Nanobody mutations against a Bacillus serine O-acetyltransferase

Target, serine O-acetyltransferase from Bacillus: HILYKLDIPLMPRLMSEYAHSKTGIDIHPGAKIDTNFFIDHGTGIVIGQTSIIGKNVKIYQGVTLGALSIKNSNKYNQTEKQRHPTIEDDVTIYAGATILGGDTIIGRGTVIGGNVWVTKSIPSYSKVVNLPNIQIQSSRL

Starting nanobody, numbered sequentially along the chain: QVQLQESGGGLVQPGGSLRLSCAASGSDSPIARMGWYRQPPGKQREWVATILYRGTTRYADSVKGRFAISRDNAKNTVYLQMNDLKPEDTAVYYCNAQTYTESSWGQGTQVTVSS

Predicted structure:
Amino acid sequence: HILYKLDIPLMPRLMSEYAHSKTGIDIHPGAKIDTNFFIDHGTGIVIGQTSIIGKNVKIYQGVTLGALSIKNSNKYNQTEKQRHPTIEDDVTIYAGATILGGDTIIGRGTVIGGNVWVTKSIPSYSKVVNLPNIQIQSSRL
Amino acid sequence: QVQLQESGGGLVQPGGSLRLSCAASGSDSPIARMGWYRQPPGKQREWVATILYRGTTRYADSVKGRFAISRDNAKNTVYLQMNDLKPEDTAVYYCNAQTYTESSWGQGTQVTVSS
């Protein structure tokens, strides 16, 4: 578990200030994070610069809130533009999930399952899960 | 489909103030994000400010401290209070509204800052 220091009234608990150098938790200081943000098993987490995270959000290890590919040649507008997802209140994001894009909004109360890849907005109170396509190749004869 | 109607643009002297409004209609779902963009003469449209349904705001550095975005969720209306206006704020201002399924744009309202 990691406490990240932000300009909000209540902070999640953090390990030492240098957990980033050990665990790979990378929360850009430009991210806007509301109250009661919890990181459970916090390693391999990336939260990009323009991310917006609501109240009571919980994320697990290996979660990325990232940008989609840059198509605009105007460098100035890219640094100020909303490029990272918006996570509304009461969202839970399970381990290894990747959520990308500035137009991507994860609706209030939604649960994002582990290792899913999300590039479109998800309505409130949804559950997003992987439907794996597993090939089983047996070597016995 | 979400329909947007901007109002409040006009001609103002440097240092003056304007308040833009944008009313949204035709949405069956909550409007998760509303915002303002602007297109200065001869330039590409640029982001100005964003406000989420629950009130979280973000601003472009060029307007931070001078502009204030707010919204009235009961009226589905977003406002932009623009203070200490400068000639470089001259642009067509566009309202944007985003639901979980669609993004809609207004037709724009002209703001001109000159003496």

All structures and binding outcomes here are predictions, with no measurements behind them.

1. T57W replaces a CDR2 threonine whose backbone hydrogen-bonds to target Lys32. The mutant is predicted to strengthen binding greatly and becomes the working design. Trp57 loses that bond but lies against the lysine, and neighbouring binder Thr56 now reaches it too. The broad indole probably suits the hydrocarbon stem of the lysine side chain.

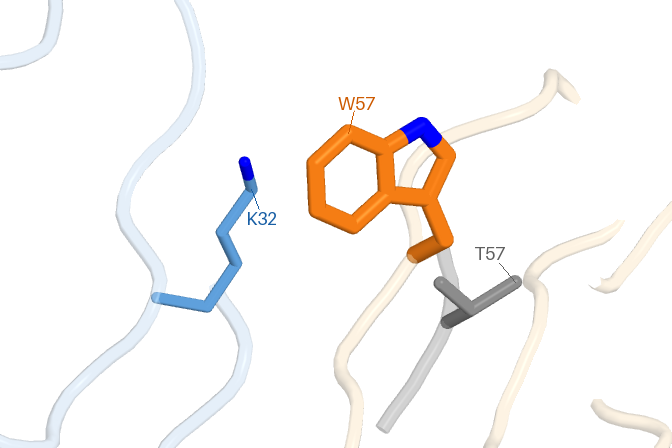
T57W beside target Lys32, with the old side chain gray, the new one orange and the target blue, as in all close-ups. Throughout, dashed lines are the polar contacts of just the one model drawn; the text counts only contacts that most of the models share.

2. Q98L alters a CDR3 glutamine that touches target Asp103 and Ile105 and hydrogen-bonds to the Asp103 backbone. Predicted binding is essentially unchanged, so Gln98 stays. Leucine touches both residues without the bond, while binder Arg33 loses contact with Ile105. Nonpolar contact may compensate for these losses.

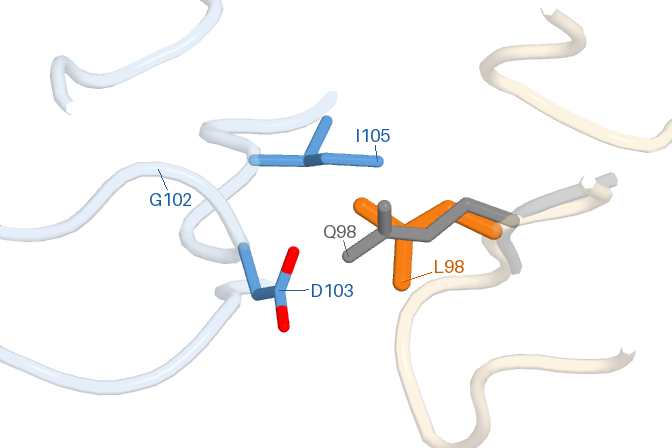
Q98L with target Gly102, Asp103 and Ile105.

3. A32P changes a CDR1 alanine resting on target Ile105. This is predicted to improve binding, and Pro32 joins the working design. Proline keeps the same partner, and binder Tyr100 loses some contact with target Glu88, so the contacts offer no clear explanation. The ring may stiffen the loop while presenting a nonpolar surface to the isoleucine.

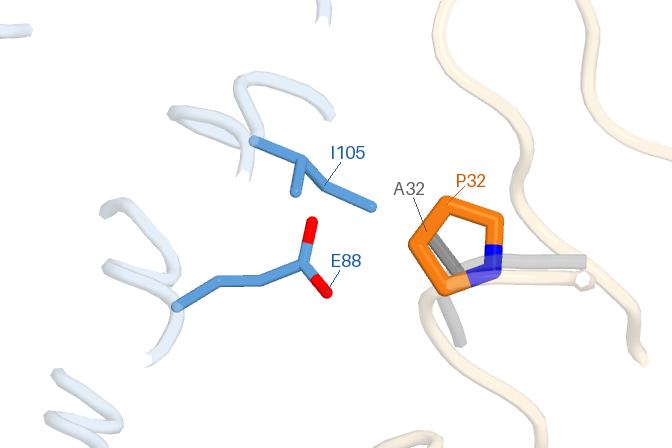
A32P with target Glu88 and Ile105.

4. T50Y enlarges a CDR2 threonine in contact with target Ile52. The mutation is predicted to impair binding severely and is dropped. Tyrosine reaches target Gln82 as well as Ile52, but binder Arg33 comes away from target Ile105. The ring may be too bulky to fit without disturbing its neighbours.

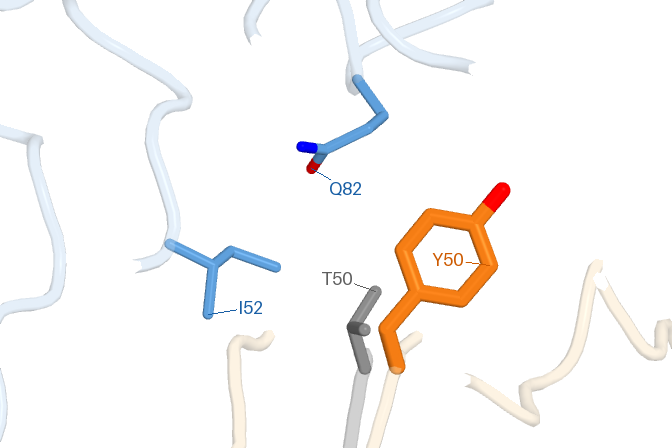
T50Y with target Ile52 and Gln82.

5. L52H acts on a CDR2 leucine lying against target Ile52 and Thr86. It is predicted to weaken binding sharply, and leucine is retained. Histidine leaves the isoleucine and hydrogen-bonds to target Glu88. The nanobody shifts, and its Arg33 loses target Thr86 and Ile105. One new polar bond apparently cannot repay the loss of a close nonpolar fit.

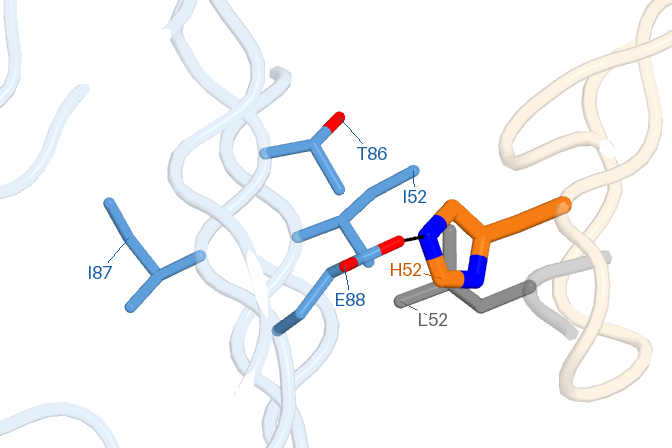
L52H with target Ile52, Thr86 and Glu88.

6. R33P removes a CDR1 arginine that touches target Gln82, Thr86 and Ile105 and hydrogen-bonds to Thr86 and the Gly102 backbone. The substitution is predicted to impair binding greatly and is rejected. No reliable binding arrangement emerges. Proline has neither arginine's reach nor its hydrogen-bond donors, and it may also distort the loop.

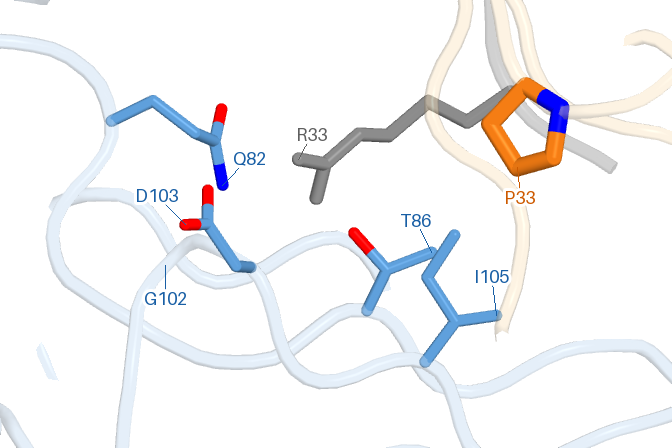
R33P, overlaid on the working design's pose, with target Gln82, Thr86, Gly102, Asp103 and Ile105.

7. R33N puts a short amide in place of the same arginine, with its bonds to target Thr86 and Gly102. This too is predicted to weaken binding greatly, so Arg33 remains. The nanobody's placement is again uncertain. Since asparagine can donate hydrogen bonds, polarity alone seems insufficient: length, and perhaps positive charge near target Asp103, probably matter.

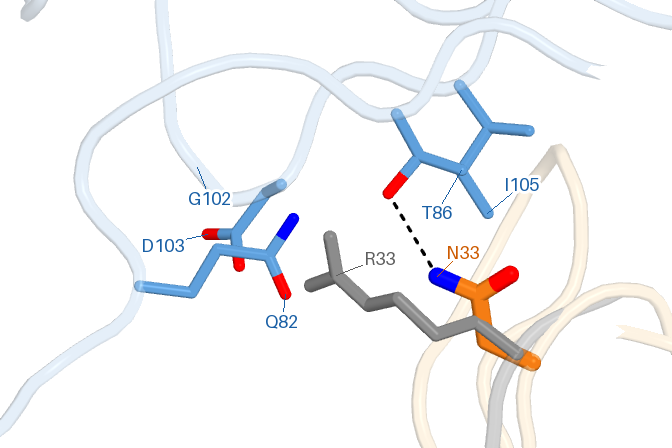
R33N with target Gln82, Thr86, Gly102, Asp103 and Ile105.

8. Y100N replaces a CDR3 tyrosine that hydrogen-bonds to target Glu88 and Ser124 and nestles against Ile105, Gly107, Ser121 and Pro123. Predicted binding weakens drastically, and the tyrosine is kept. The mutant cannot be placed on the target with confidence. Asparagine is probably too small to cover this patch and reach both polar partners.

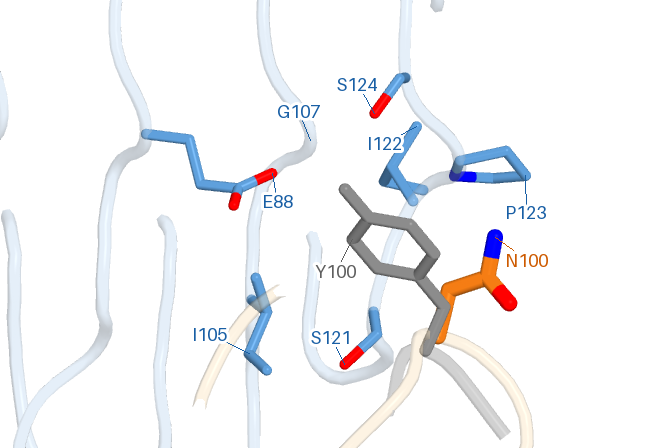
Y100N with target Glu88, Ile105, Gly107, Ser121, Pro123 and Ser124.

9. P32D introduces an acid where the binder's proline meets target Ile105. The change is predicted to impair binding badly and is discarded. No dependable model of the complex results. A carboxylate is a poor partner for isoleucine and may also be repelled by nearby target Glu88.

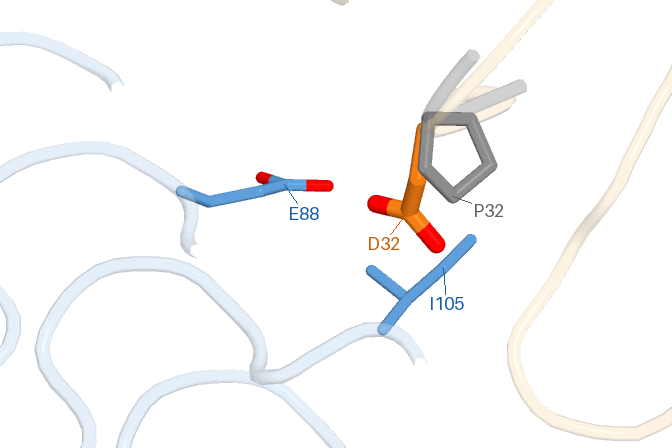
P32D with target Glu88 and Ile105.

10. P32G strips away the same ring from its place against target Ile105. It is predicted to weaken binding greatly, leaving Pro32 in the working design. Glycine loses Ile105 and only grazes target Glu88. Together, the four residues tried here suggest a need for a compact nonpolar side chain, with rigidity a likely bonus.

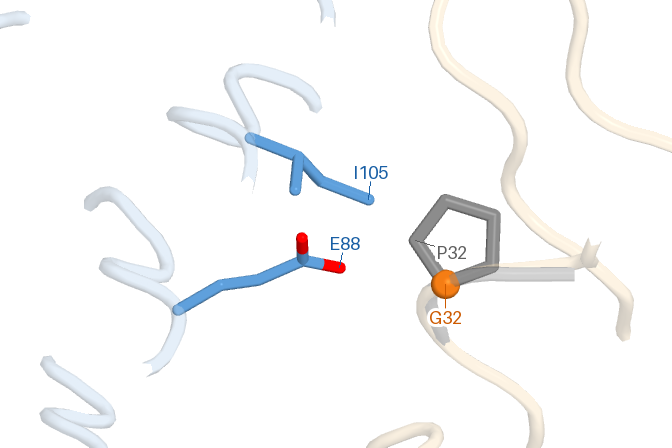
P32G with target Glu88 and Ile105.

11. T56R lengthens a CDR2 threonine that touches target Lys32, Asp34 and Gly54 and hydrogen-bonds to Asp34. The mutant is predicted to impair binding severely and is set aside. Arginine forms salt bridges with target Asp34 and Asp89, but leaves Lys32 and approaches the positive Lys55. Binder Arg54 also loses its backbone bond to that lysine. Repulsion and disturbed neighbours plausibly outweigh the new ion pairs.

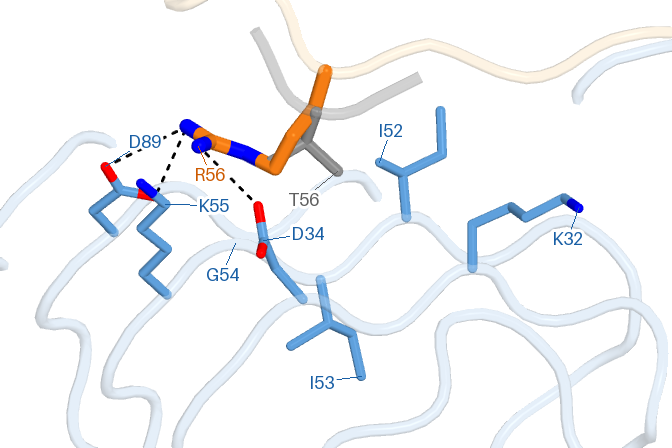
T56R with target Lys32, Asp34, Gly54, Lys55 and Asp89.

12. R58H exchanges a CDR2 arginine that lies on target Lys32, Thr50 and Ile52 and hydrogen-bonds to the backbones of Gly30 and Gln49. This is predicted to weaken binding and is not adopted. Histidine keeps all those partners, and binder Trp47 and Thr50 gain hydrogen bonds to target Gln82. The contacts do not account for the loss.

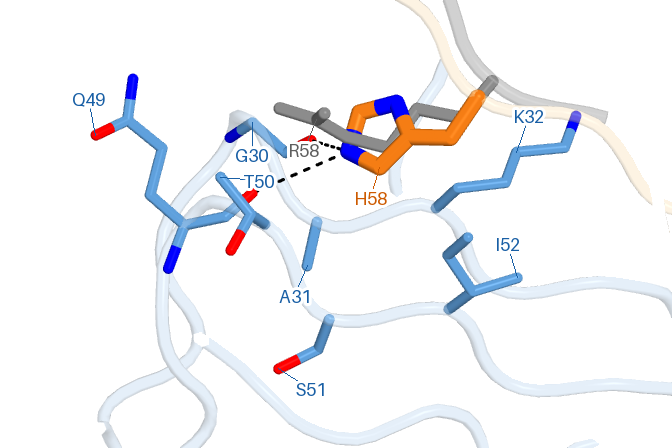
R58H with target Gly30, Lys32, Gln49, Thr50 and Ile52.

13. R58L makes the same position nonpolar, where arginine combines contact with target Lys32, Thr50 and Ile52 with bonds to Gly30 and Gln49. The mutation is predicted to improve binding and enters the working design. Leucine gives up both bonds but keeps the packing. Binder Trp47 gains a bond to target Gln82, although it also does so with histidine at 58. An aliphatic side chain may simply fit this surface better than either polar residue.

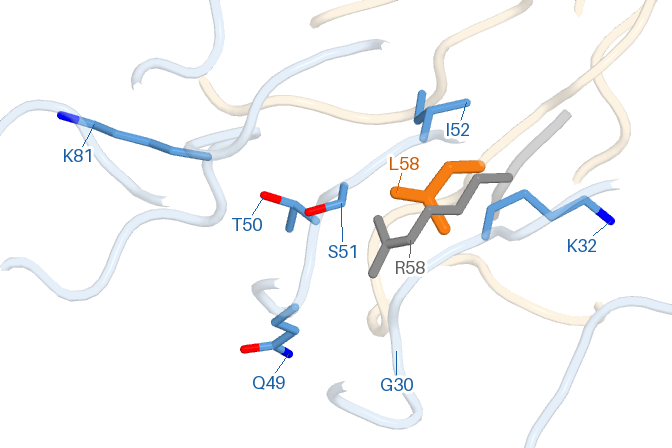
R58L with target Gly30, Lys32, Gln49, Thr50 and Ile52.

14. L52F substitutes an aromatic ring for the binder leucine on target Ile52 and Thr86. It is predicted to impair binding greatly, so Leu52 stays. Phenylalanine touches both partners, but the nanobody moves, parting its Arg33 from target Thr86 and breaking the backbone bond between its Trp47 and target Glu80. As with histidine, the ring seems to be the wrong shape.

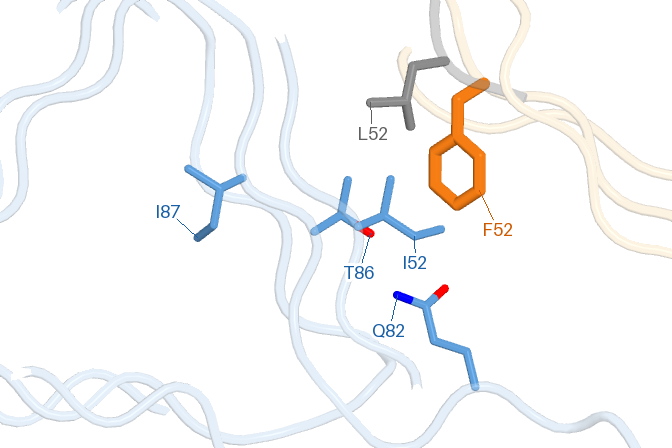
L52F with target Ile52, Gln82 and Thr86.

15. W57T restores the original threonine where the binder's tryptophan covers target Lys32. The reversion is predicted to weaken binding greatly, and Trp57 is retained. Threonine scarcely reaches the lysine, and binder Arg33, Trp47 and Thr56 each lose an interaction. The indole appears to steady the wider interface even with Pro32 and Leu58 present.

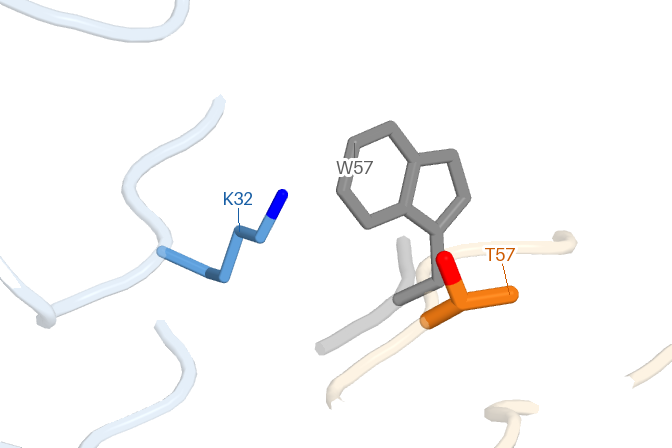
W57T with target Lys32.

16. L52I moves the branch point of the binder leucine that contacts target Ile52 and Thr86. Predicted binding is severely impaired, and the working design stands. Isoleucine keeps target Ile52 but loses Thr86. With size and hydrophobicity nearly unchanged, leucine's particular shape is the likely requirement.

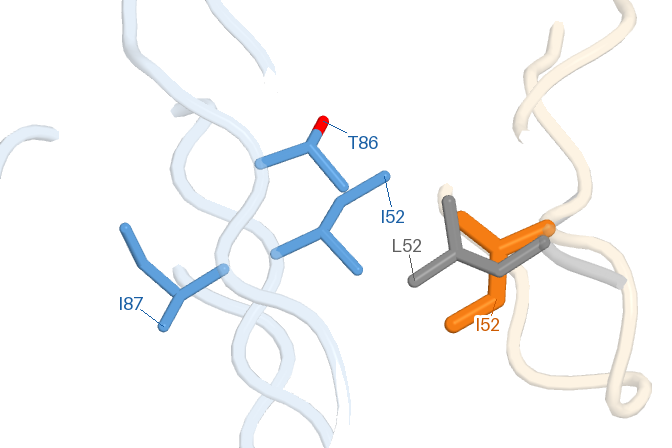
L52I with target Ile52, Thr86 and Ile87.

The best design carries A32P, T57W and R58L. Its interface is modelled with confidence, and it is predicted to bind far more strongly than the starting nanobody.

Final sequence: QVQLQESGGGLVQPGGSLRLSCAASGSDSPIPRMGWYRQPPGKQREWVATILYRGTWLYADSVKGRFAISRDNAKNTVYLQMNDLKPEDTAVYYCNAQTYTESSWGQGTQVTVSS

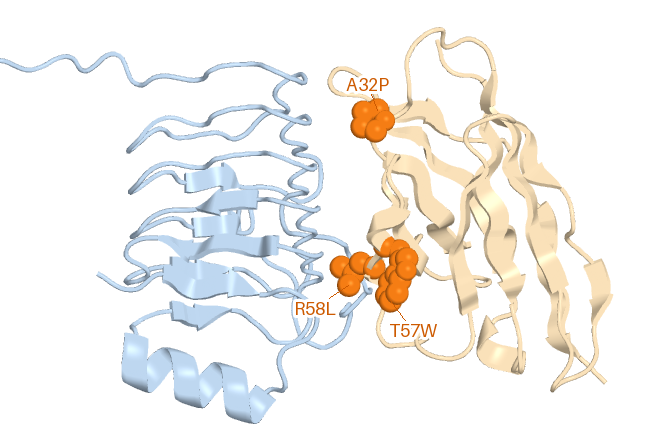
The final complex, with the target pale blue, the binder pale orange and the side chains that differ from the start as orange spheres.

Against this target, the predictions favor nonpolar cover over its Lys32, Thr50 and Ile52, with a broad aromatic residue at binder position 57 and leucine at 58. Binder position 52 calls for leucine specifically, spanning target Ile52 and Thr86. Target Ile105 is best met by a compact nonpolar residue at binder position 32, preferably proline. The binder's long, charged Arg33 reaches target Thr86, Gly102 and Asp103, and its Tyr100 covers the patch around target Ile105 and Pro123 while bonding to Glu88 and Ser124. Both appear to anchor the complex, whereas binder position 98 accepts glutamine or leucine.

The predictions disfavor shortening either anchor, placing glycine or an acid at binder position 32, histidine at 58, or bulky replacements for the binder's threonines at 50 and 56. Added hydrogen bonds and salt bridges are no guarantee of stronger predicted binding, especially when they come at the expense of the surrounding fit.